The target is a PPOX class F420-dependent oxidoreductase of the TIGR03667 family, from Streptosporangiales. The site spans strands, loops and helices, combining hydrophobic side chains with exposed arginines.

Target sequence, possibly a single domain: MTIHAPSPRLLPDPGTEFGARVRRRLAEERVVWLTAVADDGTPQPNPVWFVWDGDAFLIYTSPDSRRMRHLLRRPRVSLHFNGDEVGHDIVVFGGVAEQVPEPRPAVEVPEYHAKYREAIDRVFGGPGEFTRTHPVALRIRPTSLRGR

Starting minibinder, 92 residues: GLVDLDLSGFTEDEQKQISLAIRIVYQSTEARAVRLTDEEIREAVKEDLQAAFIANELDGGTPSPEEQRFLDDAAEKLAEKVLEAKAEAEAQ

The two are predicted to dock like this:
């Protein structure tokens, strides 16, 4: 099953079960699996924190991230959420990554703050430490959506 | 430090990140422990250490089998420390 969105709106109709579920998962899921391609061609799926800003995935990372190096050279990626144990609830995006020039700190992005503020407090001791260690932003604009 | 853990699978910089994360997760869980059941404490520590691994991109965010054993061991030991502190506070 393949969905193509040549208009500004990629996501399926929110009145459908799939369209509603995709929007719910984008809003509520704490991680998405990001698959980048290394220089040797190896696909590297890893879980990442993210927010959906209405148009794209926004991911904060460190300046030393190996992931960032791969994405800057090979910006086409796949993103997917976990399915259930029998392969239902499938949501897979294709997308194109770019580094955001002069990004706002993550904690100043309302969607990121709302989603992760409590985890940042519990795990990093507060937004200052998170900002210090995650000053780089990657924006991934989806180009396709597949699933059921 | 706070718990005895084998950090040999991590670089020196990663070891510092892990040690700091463990200390912070302990402090944040211990501060809430009076309002949590024992099982909620174990789950909170496990979830937060996993979140630390992902957010810091330790080995890309995806643990090797050895790193997963480390996370499981760390979570168990850290939860035990929190539970000991909770029990001590309740006794006097």
């Amino acid at each position: 099953m393949t969905i193509h969105a040549p208009s500004p709106r990629l996501l399926p109709d929110p009145g459908t079960e799939f369209g509603a579920r995709v929007r719910r998962r984008l809003a509520e899921e704490r991680v998405v699996w990001l698959t980048a391609v290394a220089d040797d061609g190896t696909p590297q799926p890893n879980p990442v924190w993210f927010v959906w800003d209405g148009d794209a995935f926004l991911i904060y990372t460190s300046p030393d991230s190996r992931r960032m190096r791969h994405l800057l050279r090979r910006p086409r990626v796949s993103l997917h959420f976990n399915g259930d144990e029998v392969g239902h609830d499938i949501v897979v995006f294709g997308g194109v990554a770019e580094q955001v020039p002069e990004p706002r700190p993550a904690v100043e992005v309302p969607e990121y703050h709302a989603k992760y503020r409590e985890a940042i407090d519990r795990v990093f001791g507060g937004p200052g430490e998170f900002t210090r260690t995650h000053p780089v932003a990657l924006r991934i604009r989806p180009t396709s959506l597949r699933g059921r | 430090g706070l718990v005895d853990l084998d950090l040999s699978g991590f670089t020196e910089d990663e070891q510092k990140q892990i040690s700091l994360a463990i200390r912070i997760v302990y402090q944040s869980t211990e501060a809430r422990a009076v309002r949590l059941t024992d099982e909620e404490i174990r789950e909170a520590v496990k979830e937060d250490l996993q979140a630390a691994f992902i957010a810091n991109e330790l080995d890309g965010g995806t643990p090797s089998p050895e790193e997963q054993r480390f996370l499981d061991d760390a979570a168990e030991k850290l939860a035990e420390k929190v539970l000991e502190a909770k029990a001590e506070a309740e006794a006097q």

All structures and binding outcomes here are computed, with no experimental measurement behind them. Each variant carries one replacement in the binder and is compared with the template, the best design up to that point. Contact partners are target residues throughout.

## Glu57 to alanine

The first variant has alanine in place of Glu57, a binder loop residue that hydrogen-bonds to the target's Thr61 and Ser65 and forms a salt bridge with Arg67. With alanine there, the binder is predicted to underperform the template. Ala57 holds no lasting contact and the binder sits differently, suggesting that the glutamate anchors it.

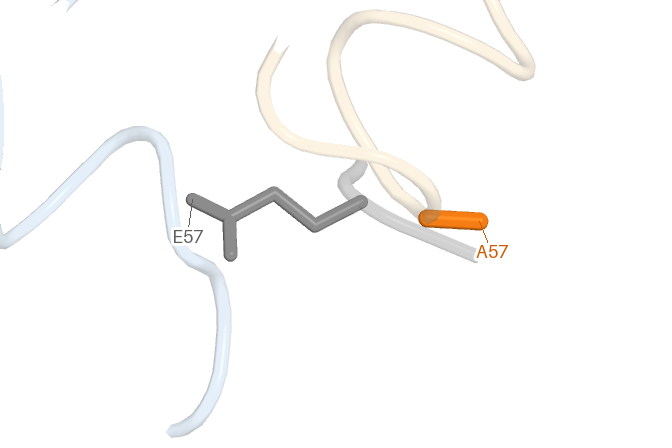
Alanine in place of Glu57, with the old binder overlaid on the new pose and no target residue near enough to draw (old side chains are gray, new ones orange and target residues blue in all close-ups). The close-ups each come from a single predicted structure, whose polar contacts are dashed; the text counts only contacts that most of the models share.

## Gly60 to valine

Valine is put in place of Gly60, whose backbone hydrogen-bonds to Arg67 from the same loop. This variant is expected to be a much weaker binder than the template. No reliable binding arrangement emerges, perhaps because a side chain branched so near the backbone restricts the loop.

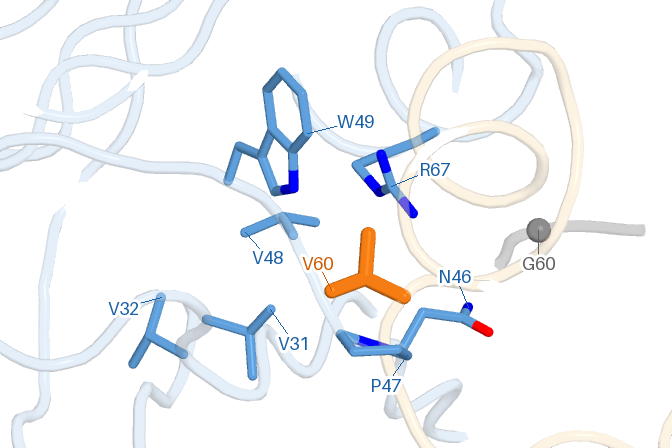
Valine in place of Gly60, overlaid on the template's pose near target Asn46, Pro47 and Arg67.

## Ile54 to leucine

Leucine stands in place of Ile54, which rests against Val31, Pro47 and Val48 from the binder's second helix. The modelled interaction loses much of its strength, and the binder cannot be placed with confidence. Since the residues are isomers, this hydrophobic patch seems to select for shape.

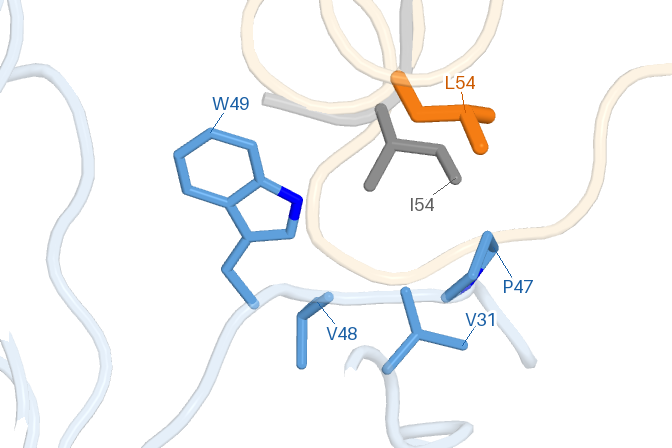
Leucine in place of Ile54, overlaid on the template's pose beside target Val31, Pro47, Val48 and Trp49.

## Ala51 to lysine

Lysine is introduced in place of Ala51, a second-helix residue that only grazes Trp49 and Val123. The prediction marks this as a far worse binder. Its position on the target becomes uncertain, plausibly because a long, charged side chain fits poorly into a narrow hydrophobic space.

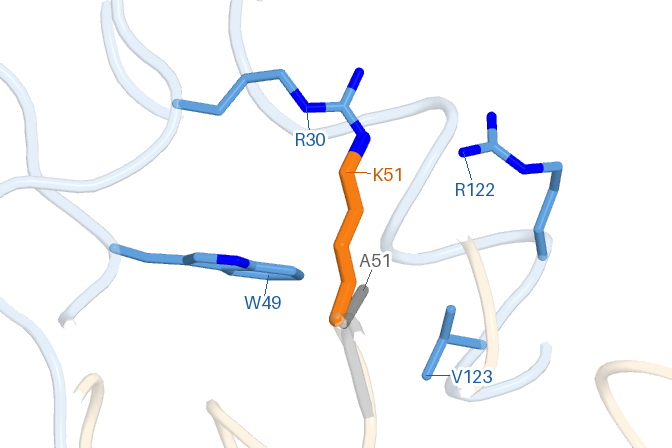
Lysine in place of Ala51, overlaid on the template's pose near target Trp49, Arg122 and Val123.

## Gly60 to glutamate

With glutamate in place of Gly60, the backbone partner of Arg67, the binder is predicted to roughly match the template. Glu60 forms a salt bridge with Arg67, hydrogen-bonds to Arg66 and lies against Asn46 and Ser65. Binder Asp59 gains a bond to Asn46, but binder Glu57 and Thr62 lose theirs to Ser65 and Asn46, respectively. These changes may cancel, and glycine itself appears dispensable.

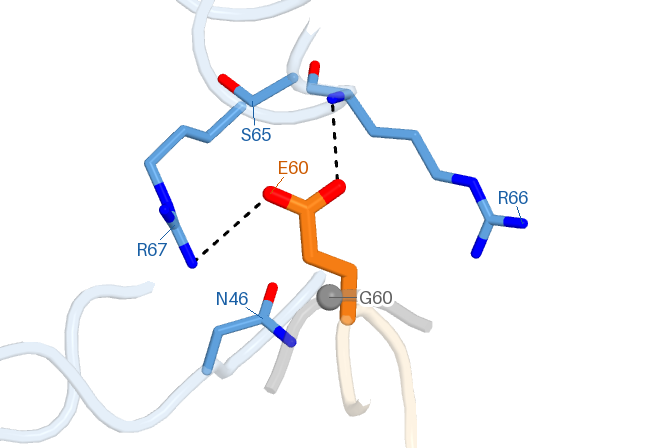
Glutamate in place of Gly60, with target Asn46, Ser65, Arg66 and Arg67.

## Ala51 to leucine

Leucine is tried in place of Ala51, which lightly contacts Trp49 and Val123. The variant is computed to be a weaker binder than the template. Leu51 presses against Trp49 and bonds to it through the backbone, while binder Glu14 gains a salt bridge with Arg66. These additions do not explain the decline, although both replacements here suggest limited room.

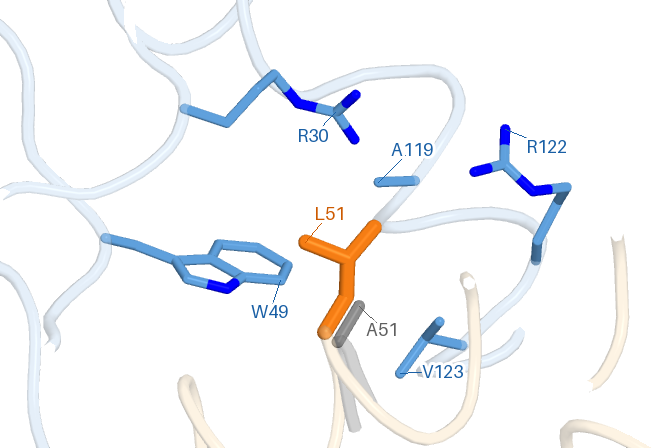
Leucine in place of Ala51, with target Trp49, Arg122 and Val123.

## Asp13 to lysine

Lysine goes in place of Asp13, a first-helix residue with no persistent target contact. The predicted interaction gains strength over the template. Lys13 forms a salt bridge with Asp64, although the hydrogen bonds from binder Gly60 and Thr62 are absent in this model. Turning a like charge into an opposite one probably accounts for the gain. This variant becomes the template.

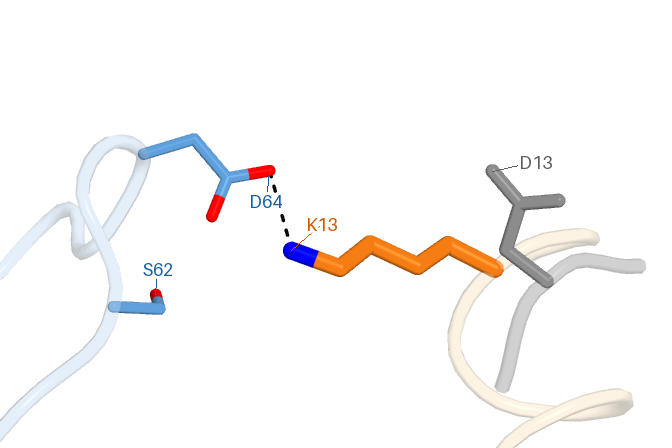
Lysine in place of Asp13, with target Ser62 and Asp64.

## Val25 to glutamate

Glutamate is set in place of Val25, which brushes Arg122 and Val123 from the first helix. The result is expected to bind far worse, and no dependable pose is found. Despite the nearby arginine, a carboxylate may be costly to bury beside Val123.

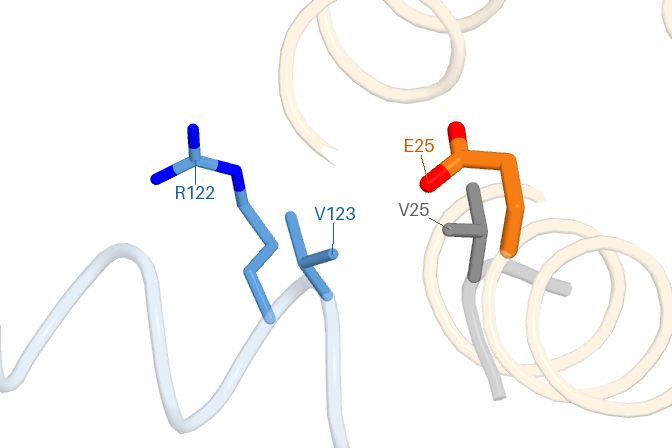
Glutamate in place of Val25, with target Arg122 and Val123.

## Gly61 to histidine

This variant has histidine in place of Gly61, a loop residue in marginal contact with Gln44 and Asn46. The binder is predicted to underperform the template. His61 finds no stable partner, so the loop may give up glycine's flexibility for nothing in return.

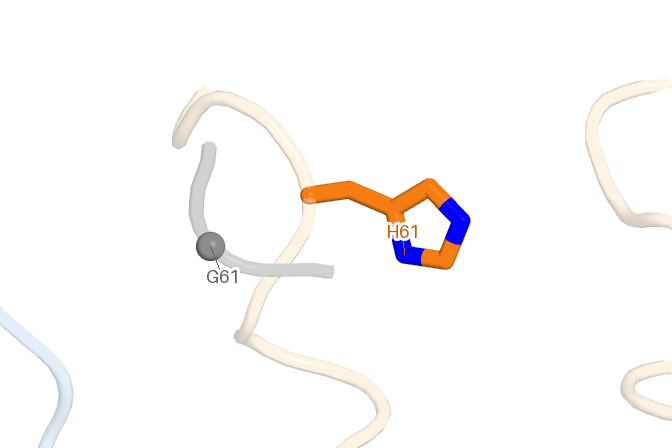
Histidine in place of Gly61, with the old binder overlaid on the new pose and no target residue near enough to draw.

## Gly61 to tyrosine

Tyrosine is next put in place of Gly61, at the fringe of Gln44 and Asn46. The variant is modelled as a weaker binder than the template. Tyr61 reaches Gln44, Arg66 and His70 and hydrogen-bonds to Arg66. As with histidine, the cost may lie in the loop's conformation, which these contacts fail to offset.

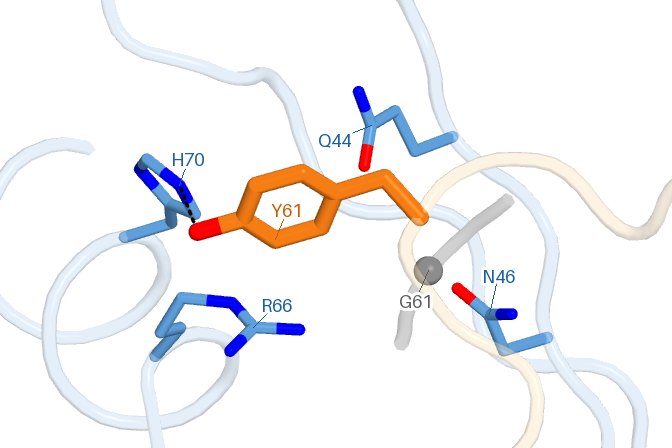
Tyrosine in place of Gly61, with target Gln44, Asn46, Arg66 and His70.

## Glu57 to asparagine

Asparagine stands in place of Glu57, the partner of Thr61, Ser65 and Arg67. The computed interaction loses a great deal of strength. Asn57 hydrogen-bonds to Thr61 and Arg67, and binder Thr62 gains bonds to Pro45 and Asn46, but the salt bridge and the Ser65 bond disappear. A shorter, neutral side chain apparently cannot substitute for the carboxylate.

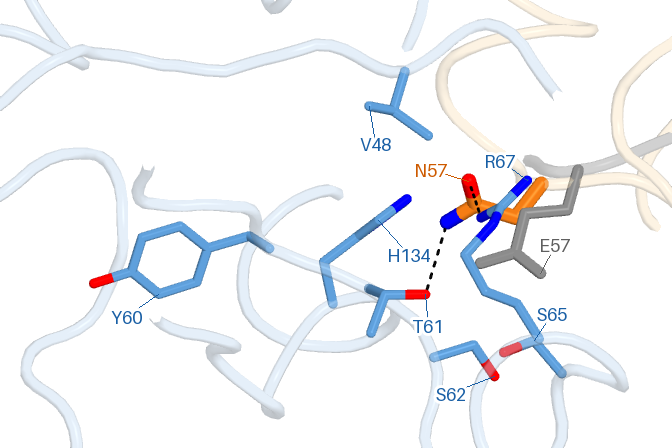
Asparagine in place of Glu57, with target Thr61, Ser65 and Arg67.

## Ile24 to asparagine

Asparagine is introduced in place of Ile24, which lies against Val123 and Phe124 from the first helix. The prediction points to a better binder. Asn24 keeps both contacts and hydrogen-bonds to the backbone of each. Binder Val25 settles against Val123, while binder Ser28 loses its bond to the Arg122 backbone. The amide may help by satisfying exposed backbone groups at the end of the target helix. The replacement joins Lys13 in the template.

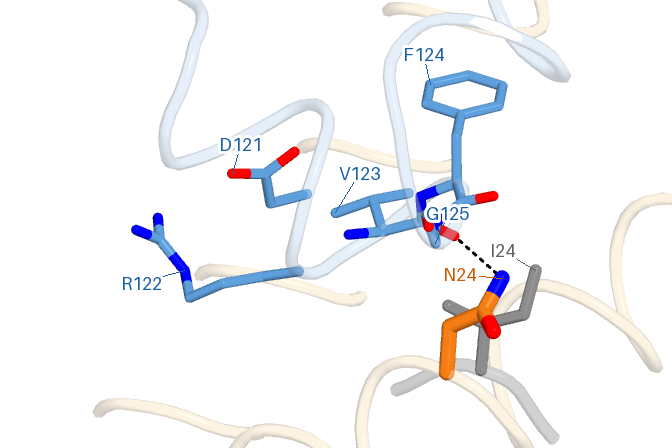
Asparagine in place of Ile24, with target Arg122, Val123, Phe124 and Gly125.

## Asn24 to tyrosine

With tyrosine in place of Asn24, which bonds to the backbone of Val123 and Phe124, the binder is expected to roughly match the template. Tyr24 lacks those bonds but covers both residues and Gly125. Binder Ser28 regains its Arg122 bond, and binder Leu20 leaves Glu129. Broader packing may compensate, so the amide's bonds are not the only solution. Asn24 stays.

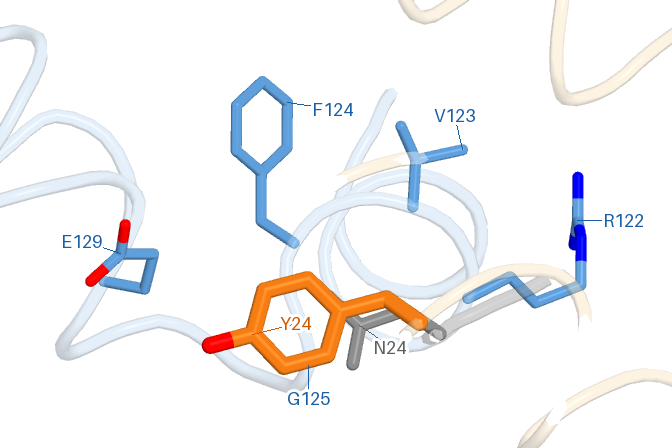
Tyrosine in place of Asn24, with target Val123, Phe124, Gly125 and Glu129.

## Ser28 to tryptophan

Tryptophan goes in place of Ser28, a first-helix residue touching Arg122. In predicted binding, the variant differs little from the template. Trp28 also rests on Arg122, and binder Arg32 no longer sits near that like charge. Binder Ala52 gains contact with Val123 as binder Val25 and Asp48 lose it. The position seems open enough to accept bulk without benefiting from it.

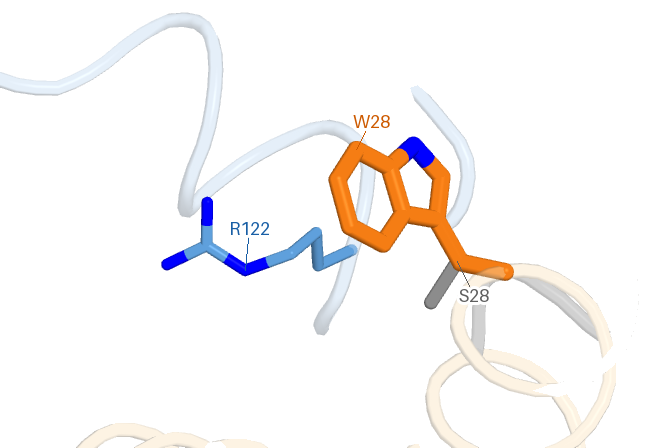
Tryptophan in place of Ser28, with target Arg122.

## Val25 to proline

Proline is set in place of Val25, which now contacts Val123 and shares a backbone hydrogen bond with Arg122. The modelled interaction loses much of its strength, leaving no trustworthy pose. Proline has no backbone amide hydrogen and probably distorts the helix carrying binder Asn24.

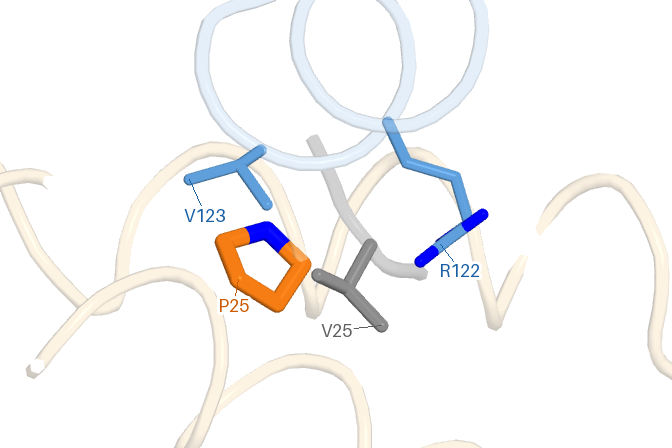
Proline in place of Val25, with target Arg122 and Val123.

## Glu57 to tyrosine

Tyrosine is tried in place of Glu57, still engaged with Thr61, Ser65 and Arg67. The computation indicates a far worse binder. Tyr57 makes no sustained contact, although binder Ser28 recovers its Arg122 bond. All three replacements here remove the negative charge, which is likely what this site requires.

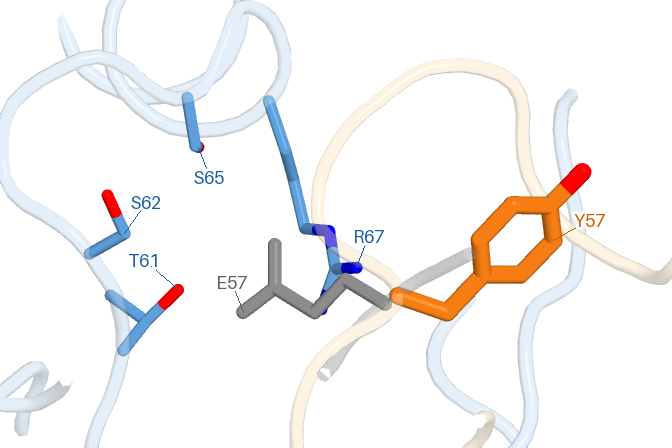
Tyrosine in place of Glu57, with target Thr61, Ser62, Ser65 and Arg67.

## Asp48 to tryptophan

Tryptophan is put in place of Asp48, a second-helix residue that touches Val123 and forms a salt bridge with Arg122. The binder is predicted to underperform the template by a wide margin, and its placement becomes unreliable. Lost charge pairing, added bulk or both could be responsible.

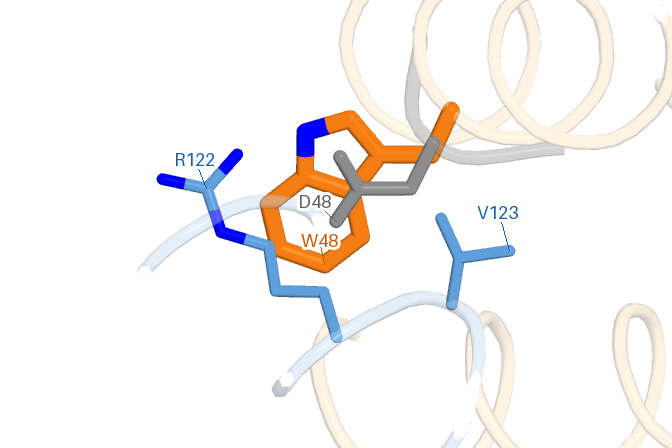
Tryptophan in place of Asp48, with target Arg122 and Val123.

## What the target favors

The best design carries lysine in place of Asp13 and asparagine in place of Ile24, and is predicted to bind better than the starting minibinder. Its interface is modelled with confidence and includes the hydrogen bonds from binder Gly60 and Thr62.

Its sequence is: GLVDLDLSGFTEKEQKQISLAIRNVYQSTEARAVRLTDEEIREAVKEDLQAAFIANELDGGTPSPEEQRFLDDAAEKLAEKVLEAKAEAEAQ

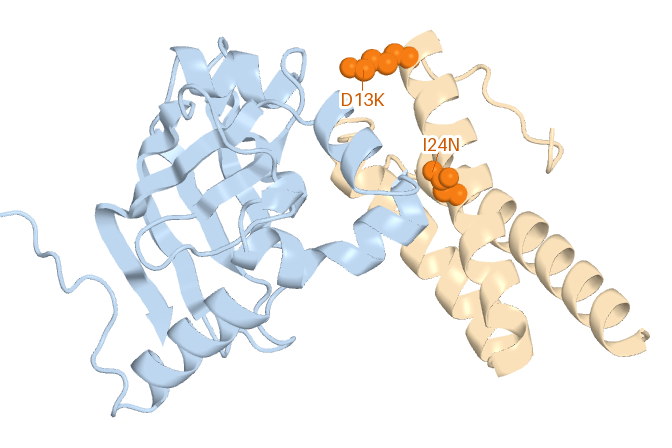
The final complex, with the target in pale blue, the binder in pale orange and the side chains that differ from the start as orange spheres.

The predictions favor complementary charges at three points: binder Glu57 among target Thr61, Ser65 and Arg67, binder Asp48 against target Arg122, and binder Lys13 opposite target Asp64. Between them, binder Ile54 fits target Pro47 and Val48, while binder Ala55 and Asn56, both untested, contact target Phe124. Against target Val123 and Phe124, binder position 24 does better with asparagine than isoleucine, and about as well with tyrosine.

Elsewhere on the binder, the predictions favor a small Ala51, a hydrophobic Val25 in an unbroken helix, and a flexible Gly61. Position 28 tolerates tryptophan, and position 60 tolerates glutamate but not valine. The changes to avoid are removing the charge at 48 or 57, reshaping Ile54, placing glutamate or proline at 25, and enlarging 51 or 61, even where the larger side chain adds contacts.